# Shaping a minibinder for a MarR-family regulator

The starting design is a helical minibinder of 76 residues with no reliably predicted position on its target, an EPS-associated transcriptional regulator of the MarR family from Pseudomonadota.

Target sequence: MTGQEIQLRTLKLLEQNPHLSQRELSAELGVSLGKAHYVLKALVNMGWVKLDNFRRSDHKLGYAYLLTAKGIAEKADITVRFLARKQLEYEALREEIEQLKAEVSGVAGKSGRR

Starting design: MSKKEERALKRFVRKLFLIIVGPSGEETEEEKEFDEEMAKKAEKIVEEGVKFGVSSEIIKKILTTFIIDFIKAKNQ

In silico complex, binder last:
């Protein structure tokens, strides 16, 4: 998983659940707790995410990881790049599958049906 | 998408972004610079999408989501 891929997935998870713990993030990303901590700290340091304190209804102090305007812009940029890469990977995989189908059917050398 | 269509979409998106979410007369110089930078990122979304063969429909969808989310983030 690339650094941009980890950043995108983290931003998406926080957008869905701003109260996500580092342990939950670690589990969702499939990375160590230390890696999850590092990723969150880096996003905050870059100004893409802010840590906001709030009072919960049970009067306990809570934390939320909120995407900043800068973080939203970066998420959109990474989304476009990641989608483009995945589209290329999909087309390559689709071509490979079609090639395998032809080999199994024995029509690869008989493609005169063109 | 043609180069002409790409240029038109980039101009439209930048103008729309700056009108809807860009600087007002009460913003600091730093806030104006940030909004202008973000408008340029909206143009970059178009450029990258076209470069990598993303359909115009999907590019517009990402831009719409970006603009809406950006406005929400500025108001928090």
């Amino acid at each position: 998983m690339t650094g941009q891929e980890i950043q995108l997935r983290t931003l998406k998870l926080l957008e869905q659940n701003p109260h996500l713990s580092q342990r939950e993030l670690s589990a969702e990303l499939g990375v160590s707790l230390g890696k999850a901590h590092y990723v969150l700290k880096a996003l905050v340091n870059m100004g893409w995410v802010k840590l906001d304190n709030f009072r919960r209804s049970d009067h306990k102090l809570g934390y939320a990881y909120l995407l900043t305007a800068k973080g939203i812009a970066e998420k959109a940029d990474i989304t476009v790049r990641f989608l483009a890469r995945k589209q290329l990977e999909y087309e390559a995989l689709r071509e490979e599958i079609e090639q395998l189908k032809a080999e199994v059917s024995g029509v690869a050398g008989k493609s005169g049906r063109r | 998408m043609s180069k002409k269509e790409e240029r038109a979409l980039k101009r439209f998106v930048r103008k729309l972004f700056l009108i809807i979410v860009g600087p007002s007369g009460e913003e600091t110089e730093e806030e104006k610079e940030f909004d202008e930078e973000m408008a340029k990122k909206a143009e970059k979304i178009v450029e990258e999408g076209v470069k990598f063969g993303v359909s115009s429909e999907i590019i517009k969808k990402i831009l719409t989501t970006f603009i809406i989310d950006f406005i929400k983030a500025k108001n928090q």

Nothing here was measured: all structures and outcomes are computed predictions. Each candidate is compared with the parent sequence, the best design so far, and its changes carry forward only if it does better. Target residues are labelled as such; all others belong to the binder.

## Charged side chains on the binder's helices

Would K44M/E48F/D69V give a better binder than the starting design?

Result: No, a worse one is predicted. Three charged residues on helices 2 and 3 become hydrophobic, but the binder still finds no definite position, so contacts cannot explain the decline.

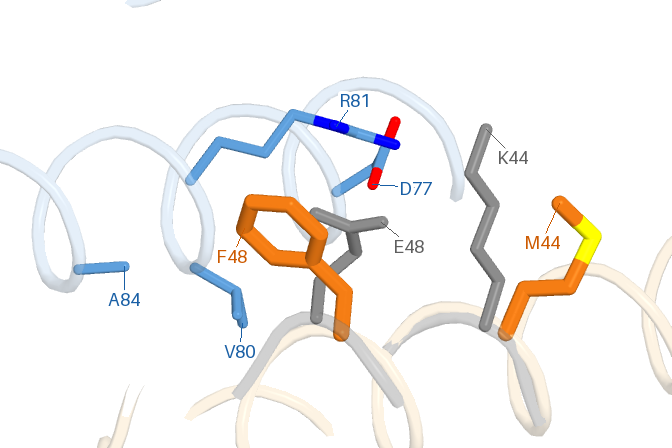
E48F and K44M with target Asp77, Val80, Arg81 and Ala84; in close-ups, old side chains are gray, new ones orange and target residues blue. Only one of the repeated predictions is pictured each time, with dashes for its possible hydrogen bonds; only those that persist from model to model count as bonds in the text.

With F52M/D69N/K74E, is binding tightened or loosened?

Result: Loosened, by the look of the prediction. Helix 2 loses an aromatic ring, while helix 3 has one charge removed and another reversed. Placement remains uncertain, as does the cause.

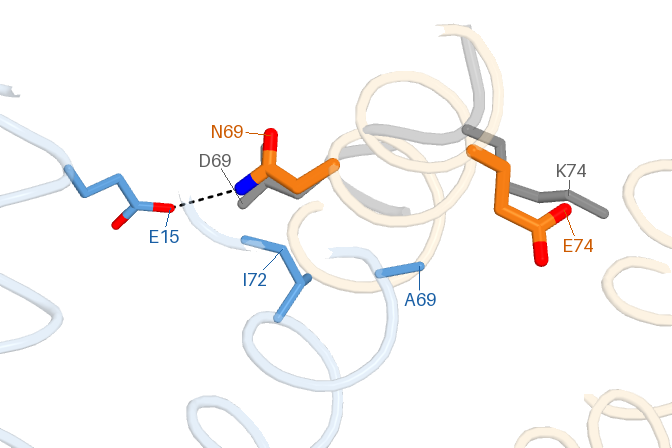
D69N and K74E with target Glu15, Ala69 and Ile72.

Would K72R bind better or worse than the parent sequence?

Result: Worse, as modelled. This helix 3 change keeps the positive charge, and there is no dependable interface to interpret.

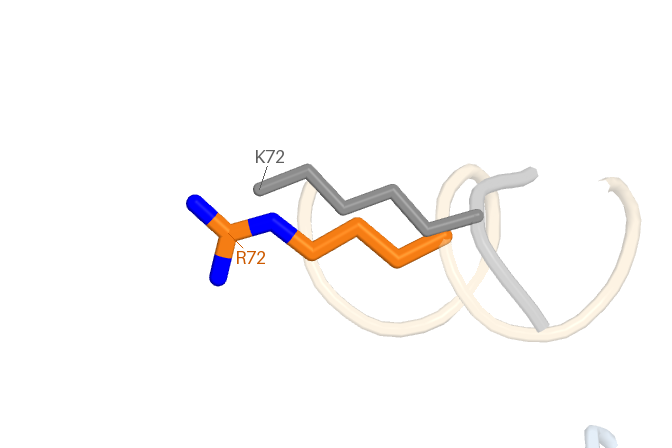
K72R, with no target residue near enough to draw.

Does K15R/K41A/D69S bind more tightly than the parent sequence?

Result: Yes, tighter binding is predicted, and all three changes stay. The binder now has a defined position. Ser69 on helix 3 hydrogen-bonds to target Glu15, which aspartate may have repelled. Ala41 on helix 2 rests against target Ala73, while Arg15 on helix 1 makes no lasting contact. The gain cannot be assigned to one change.

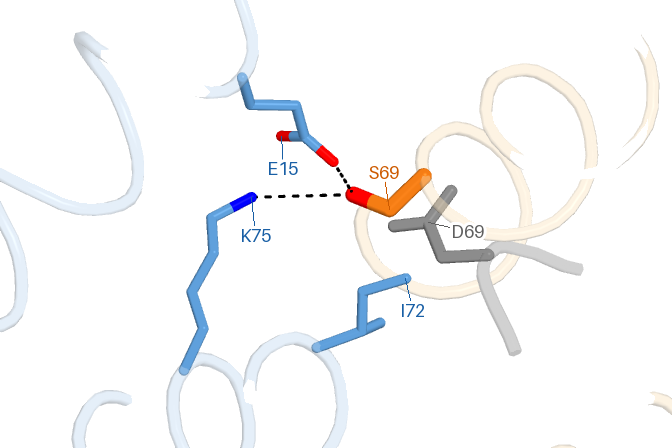
D69S with target Glu15, Ile72 and Lys75.

## Along the target's helical face

Would I58S give a better binder than the parent sequence?

Result: Yes, a better one is predicted, and Ser58 is kept. Ile58 on helix 3 grazes target Leu83 and Gln87; serine grazes only the leucine, with which Ile62 loses contact. A polar residue may suit this peripheral spot, though the contacts do not explain the gain.

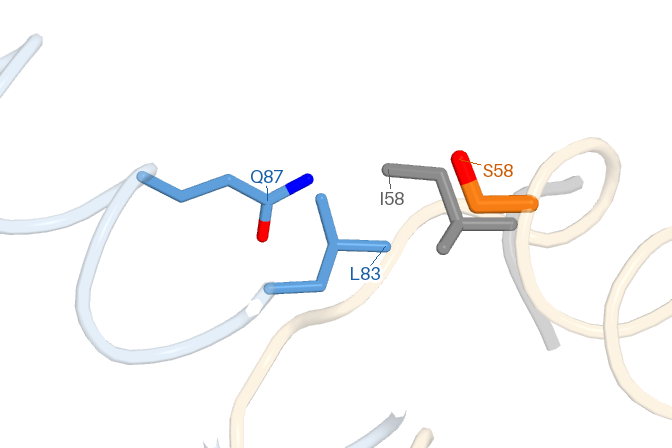
I58S with target Leu83 and Gln87.

With M38Q/A41K, is binding tightened or loosened?

Result: Greatly loosened, in the model. In the parent sequence, Met38 and Ala41 on helix 2 lie against target Ala69 and Ala73, respectively. The candidate has no clear placement, perhaps because these alanines offer nothing to an amide or a charge.

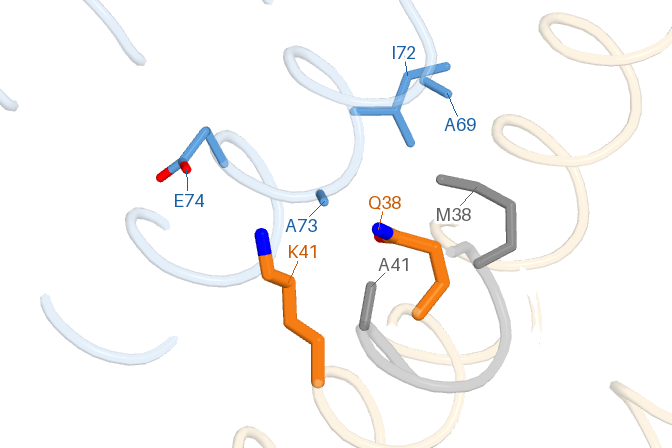
A41K and M38Q with target Ala69, Ile72, Ala73 and Glu74.

Would F52E/G53S/S58L bind better or worse than the parent sequence?

Result: Worse, as predicted. Glu52 on helix 2 still meets target Ala84, but brings a charge to a nonpolar contact, a plausible cost. Loop residue 53 still brushes target Gln87, and residue 58 shifts its light contact there from target Leu83. Ile62 regains target Leu83, while Lys44 loses its salt bridge to target Asp77.

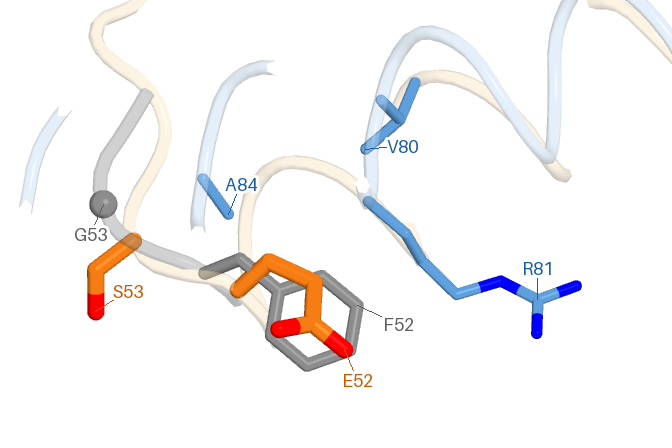
F52E and G53S with target Val80, Arg81 and Ala84.

Does I45V/I62R/S69A bind more tightly than the parent sequence?

Result: No, far weaker binding is predicted, and placement becomes uncertain. Valine shortens the helix 2 side chain that meets target Ala76. Arginine puts a charge where Ile62 covers target Thr79 and Val80. Alanine cannot make Ser69's hydrogen bond to target Glu15. Any of these could be responsible.

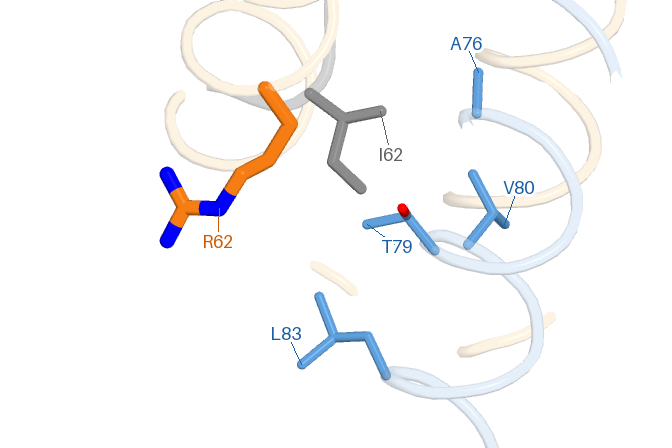
I62R, overlaid on the parent sequence's pose, with target Ala76, Thr79, Val80 and Leu83.

Would F52K/V54E give a better binder than the parent sequence?

Result: No, a far worse one is expected. Phe52 sits against target Ala84, and loop residue Val54 against target Leu83 and Ala84. With both positions charged, the binder no longer docks reliably, suggesting that this patch needs nonpolar partners.

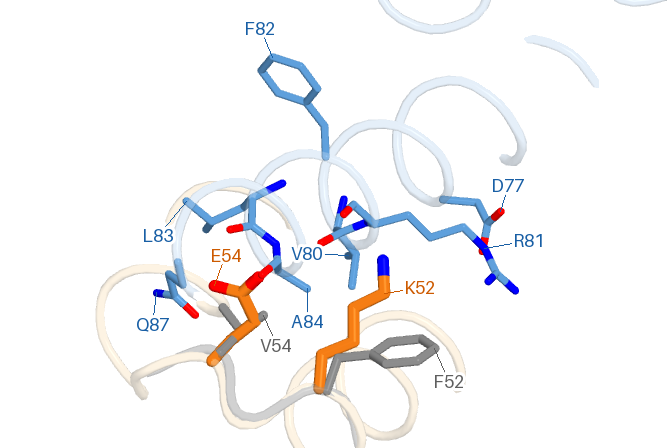
V54E and F52K, overlaid on the parent sequence's pose, with target residues including Val80, Leu83 and Ala84.

## Around target Asp77, Arg81 and Glu15

With A42G/E48T, is binding tightened or loosened?

Result: Tightened, according to the model, and both helix 2 changes stay. Glu48 forms a salt bridge with target Arg81 but lies near the negative target Asp77. Threonine instead nestles against target Val80, probably relieving repulsion. Elsewhere, Phe66 gains target Ala76 and Lys44 loses its bridge to target Asp77. Residue 42 has no persistent contact either way, though it could act indirectly.

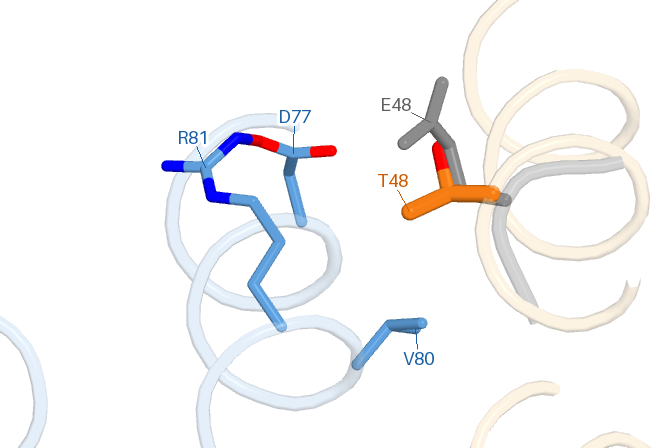
E48T with target Asp77, Val80 and Arg81.

Would E37A/T48I bind better or worse than the parent sequence?

Result: Far worse, as computed. Ala37 on helix 2 loses glutamate's contact with target Ala69. Ile48 keeps target Val80 and also reaches target Asp77 and Arg81, possibly shielding their charges from water without offering a hydrogen bond. Either change could account for the drop.

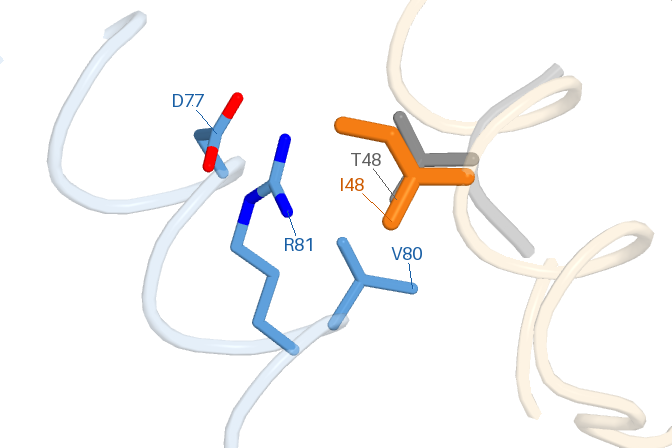
T48I with target Asp77, Val80 and Arg81.

Does S69Y bind more tightly than the parent sequence?

Result: No, far less tightly in the prediction. Ser69 hydrogen-bonds to target Glu15 and fits against target Ile72; with tyrosine, the binder has no settled position. Both side chains carry a hydroxyl, so the ring's bulk and reach are the likely problem.

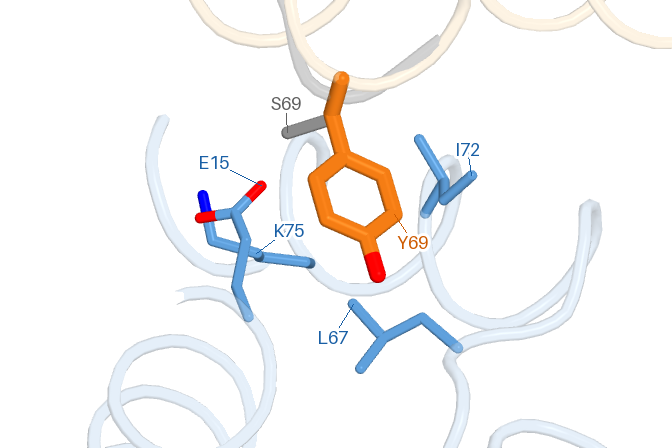
S69Y with target Glu15, Leu67, Ile72 and Lys75.

Would F52L/T65D/K72R give a better binder than the parent sequence?

Result: Yes, a better one is predicted, and all three changes carry forward. Leu52 preserves phenylalanine's contacts with target Arg81 and Ala84. Arg72 forms a salt bridge with target Glu15, which lysine only skims. Asp65 gives up a faint contact with target Lys75, and Phe66 loses target Ala76. K72R alone does worse in the starting design, so any benefit may depend on an established interface.

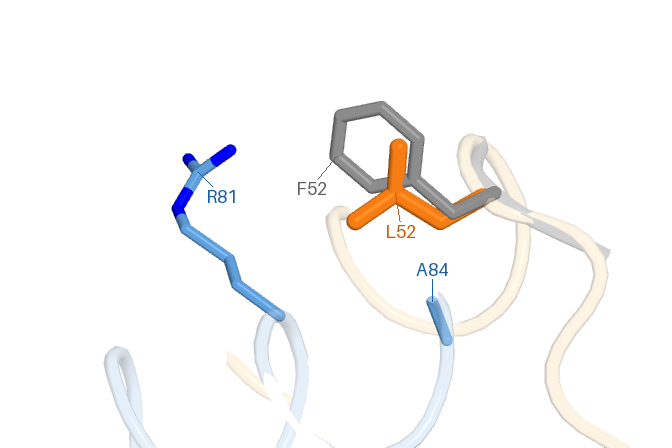
F52L with target Arg81 and Ala84.

## Around target Ala69, Ile72 and Ala73

With M38Y/A41L/L52K, is binding tightened or loosened?

Result: Much loosened, by the look of the model, and placement becomes unreliable. Larger side chains may crowd the places where Met38 meets target Ala69 and Ile72 and Ala41 meets target Ala73. Lys52 also puts a positive charge where leucine touches target Arg81. These effects cannot be separated.

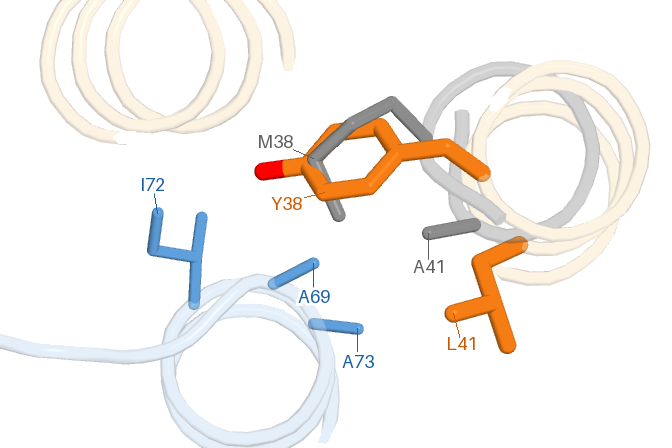
M38Y and A41L with target Ala69, Ile72 and Ala73.

Would F34L/F66Y/A73L bind better or worse than the parent sequence?

Result: Better, as predicted, and the changes are kept. On helix 3, Tyr66 retains target Ile72 and adds target Ala73 and Ala76. Leu73 presses against target Ala69 and Ile72, whereas alanine scarcely reaches the latter. Val54 gains target Val80, and Ile62 gains target Ala76.

This wider nonpolar coverage may outweigh losses on helix 2: Leu34 has less contact with target Ala69 than phenylalanine has, Glu37 leaves that residue, and Ala41 leaves target Ala73.

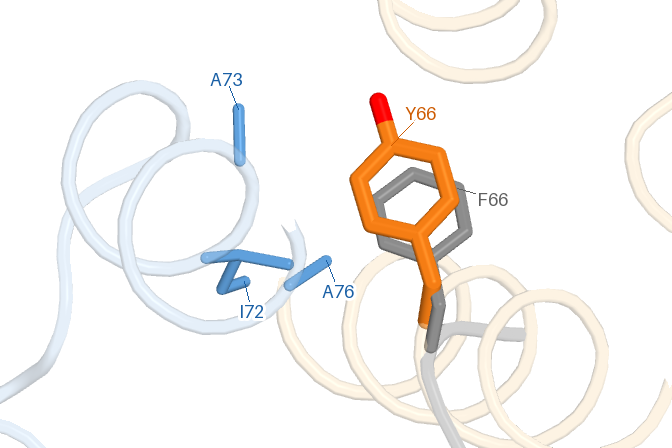
F66Y with target Ile72, Ala73 and Ala76.

Does M38E/I45T/L52K bind more tightly than the parent sequence?

Result: No, far weaker binding is expected, with no dependable placement. Polar or charged groups replace Met38 against target Ala69 and Ile72, Ile45 against target Ala76, and Leu52 against target Arg81 and Ala84. Together they probably break up the hydrophobic face of helix 2.

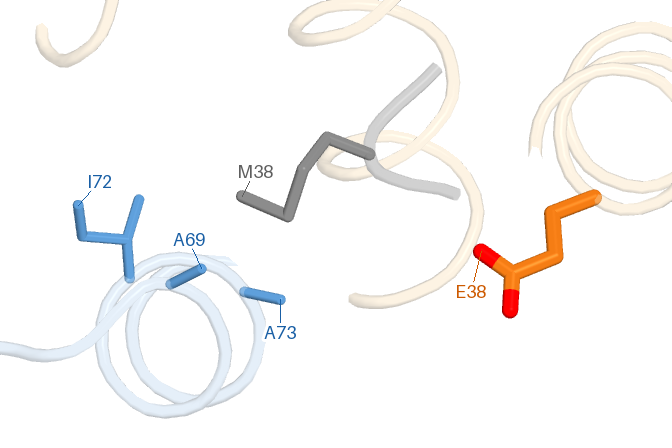
M38E, overlaid on the parent sequence's pose, with target Ala69, Ile72 and Ala73.

## The whole interface

The best design is the F34L/F66Y/A73L candidate, which inherits K15R/K41A/D69S, I58S, A42G/E48T and F52L/T65D/K72R. It is predicted to bind far better than the start, through a confidently modelled interface.

Final design: MSKKEERALKRFVRRLFLIIVGPSGEETEEEKELDEEMAKAGEKIVETGVKLGVSSESIKKILTDYIISFIRLKNQ

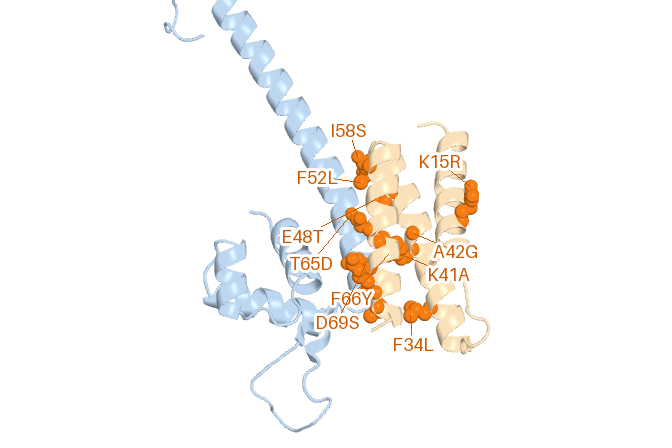
The final complex, with the target pale blue, the binder pale orange and side chains that differ from the start as orange spheres.

The predictions favor a largely hydrophobic face along the target's helical surface from Ala69 to Ala84. Met38, Leu73 and the aromatic Tyr66 gather around target Ile72. The branched Ile45 and Ile62 meet target Ala76, while Leu52 and Val54 cover target Ala84.

Beside the target's charges, they favor small, neutral, polar side chains: Thr48 against target Val80 and Arg81, and Ser69 hydrogen-bonded to target Glu15. Serine is also preferred at peripheral position 58.

They disfavor bulk at binder position 69. Less certainly, since these changes come in groups, they also disfavor charges at 52, 54 and 62, polar replacements at 38 and 45, long side chains at 41, and large hydrophobic ones at 48.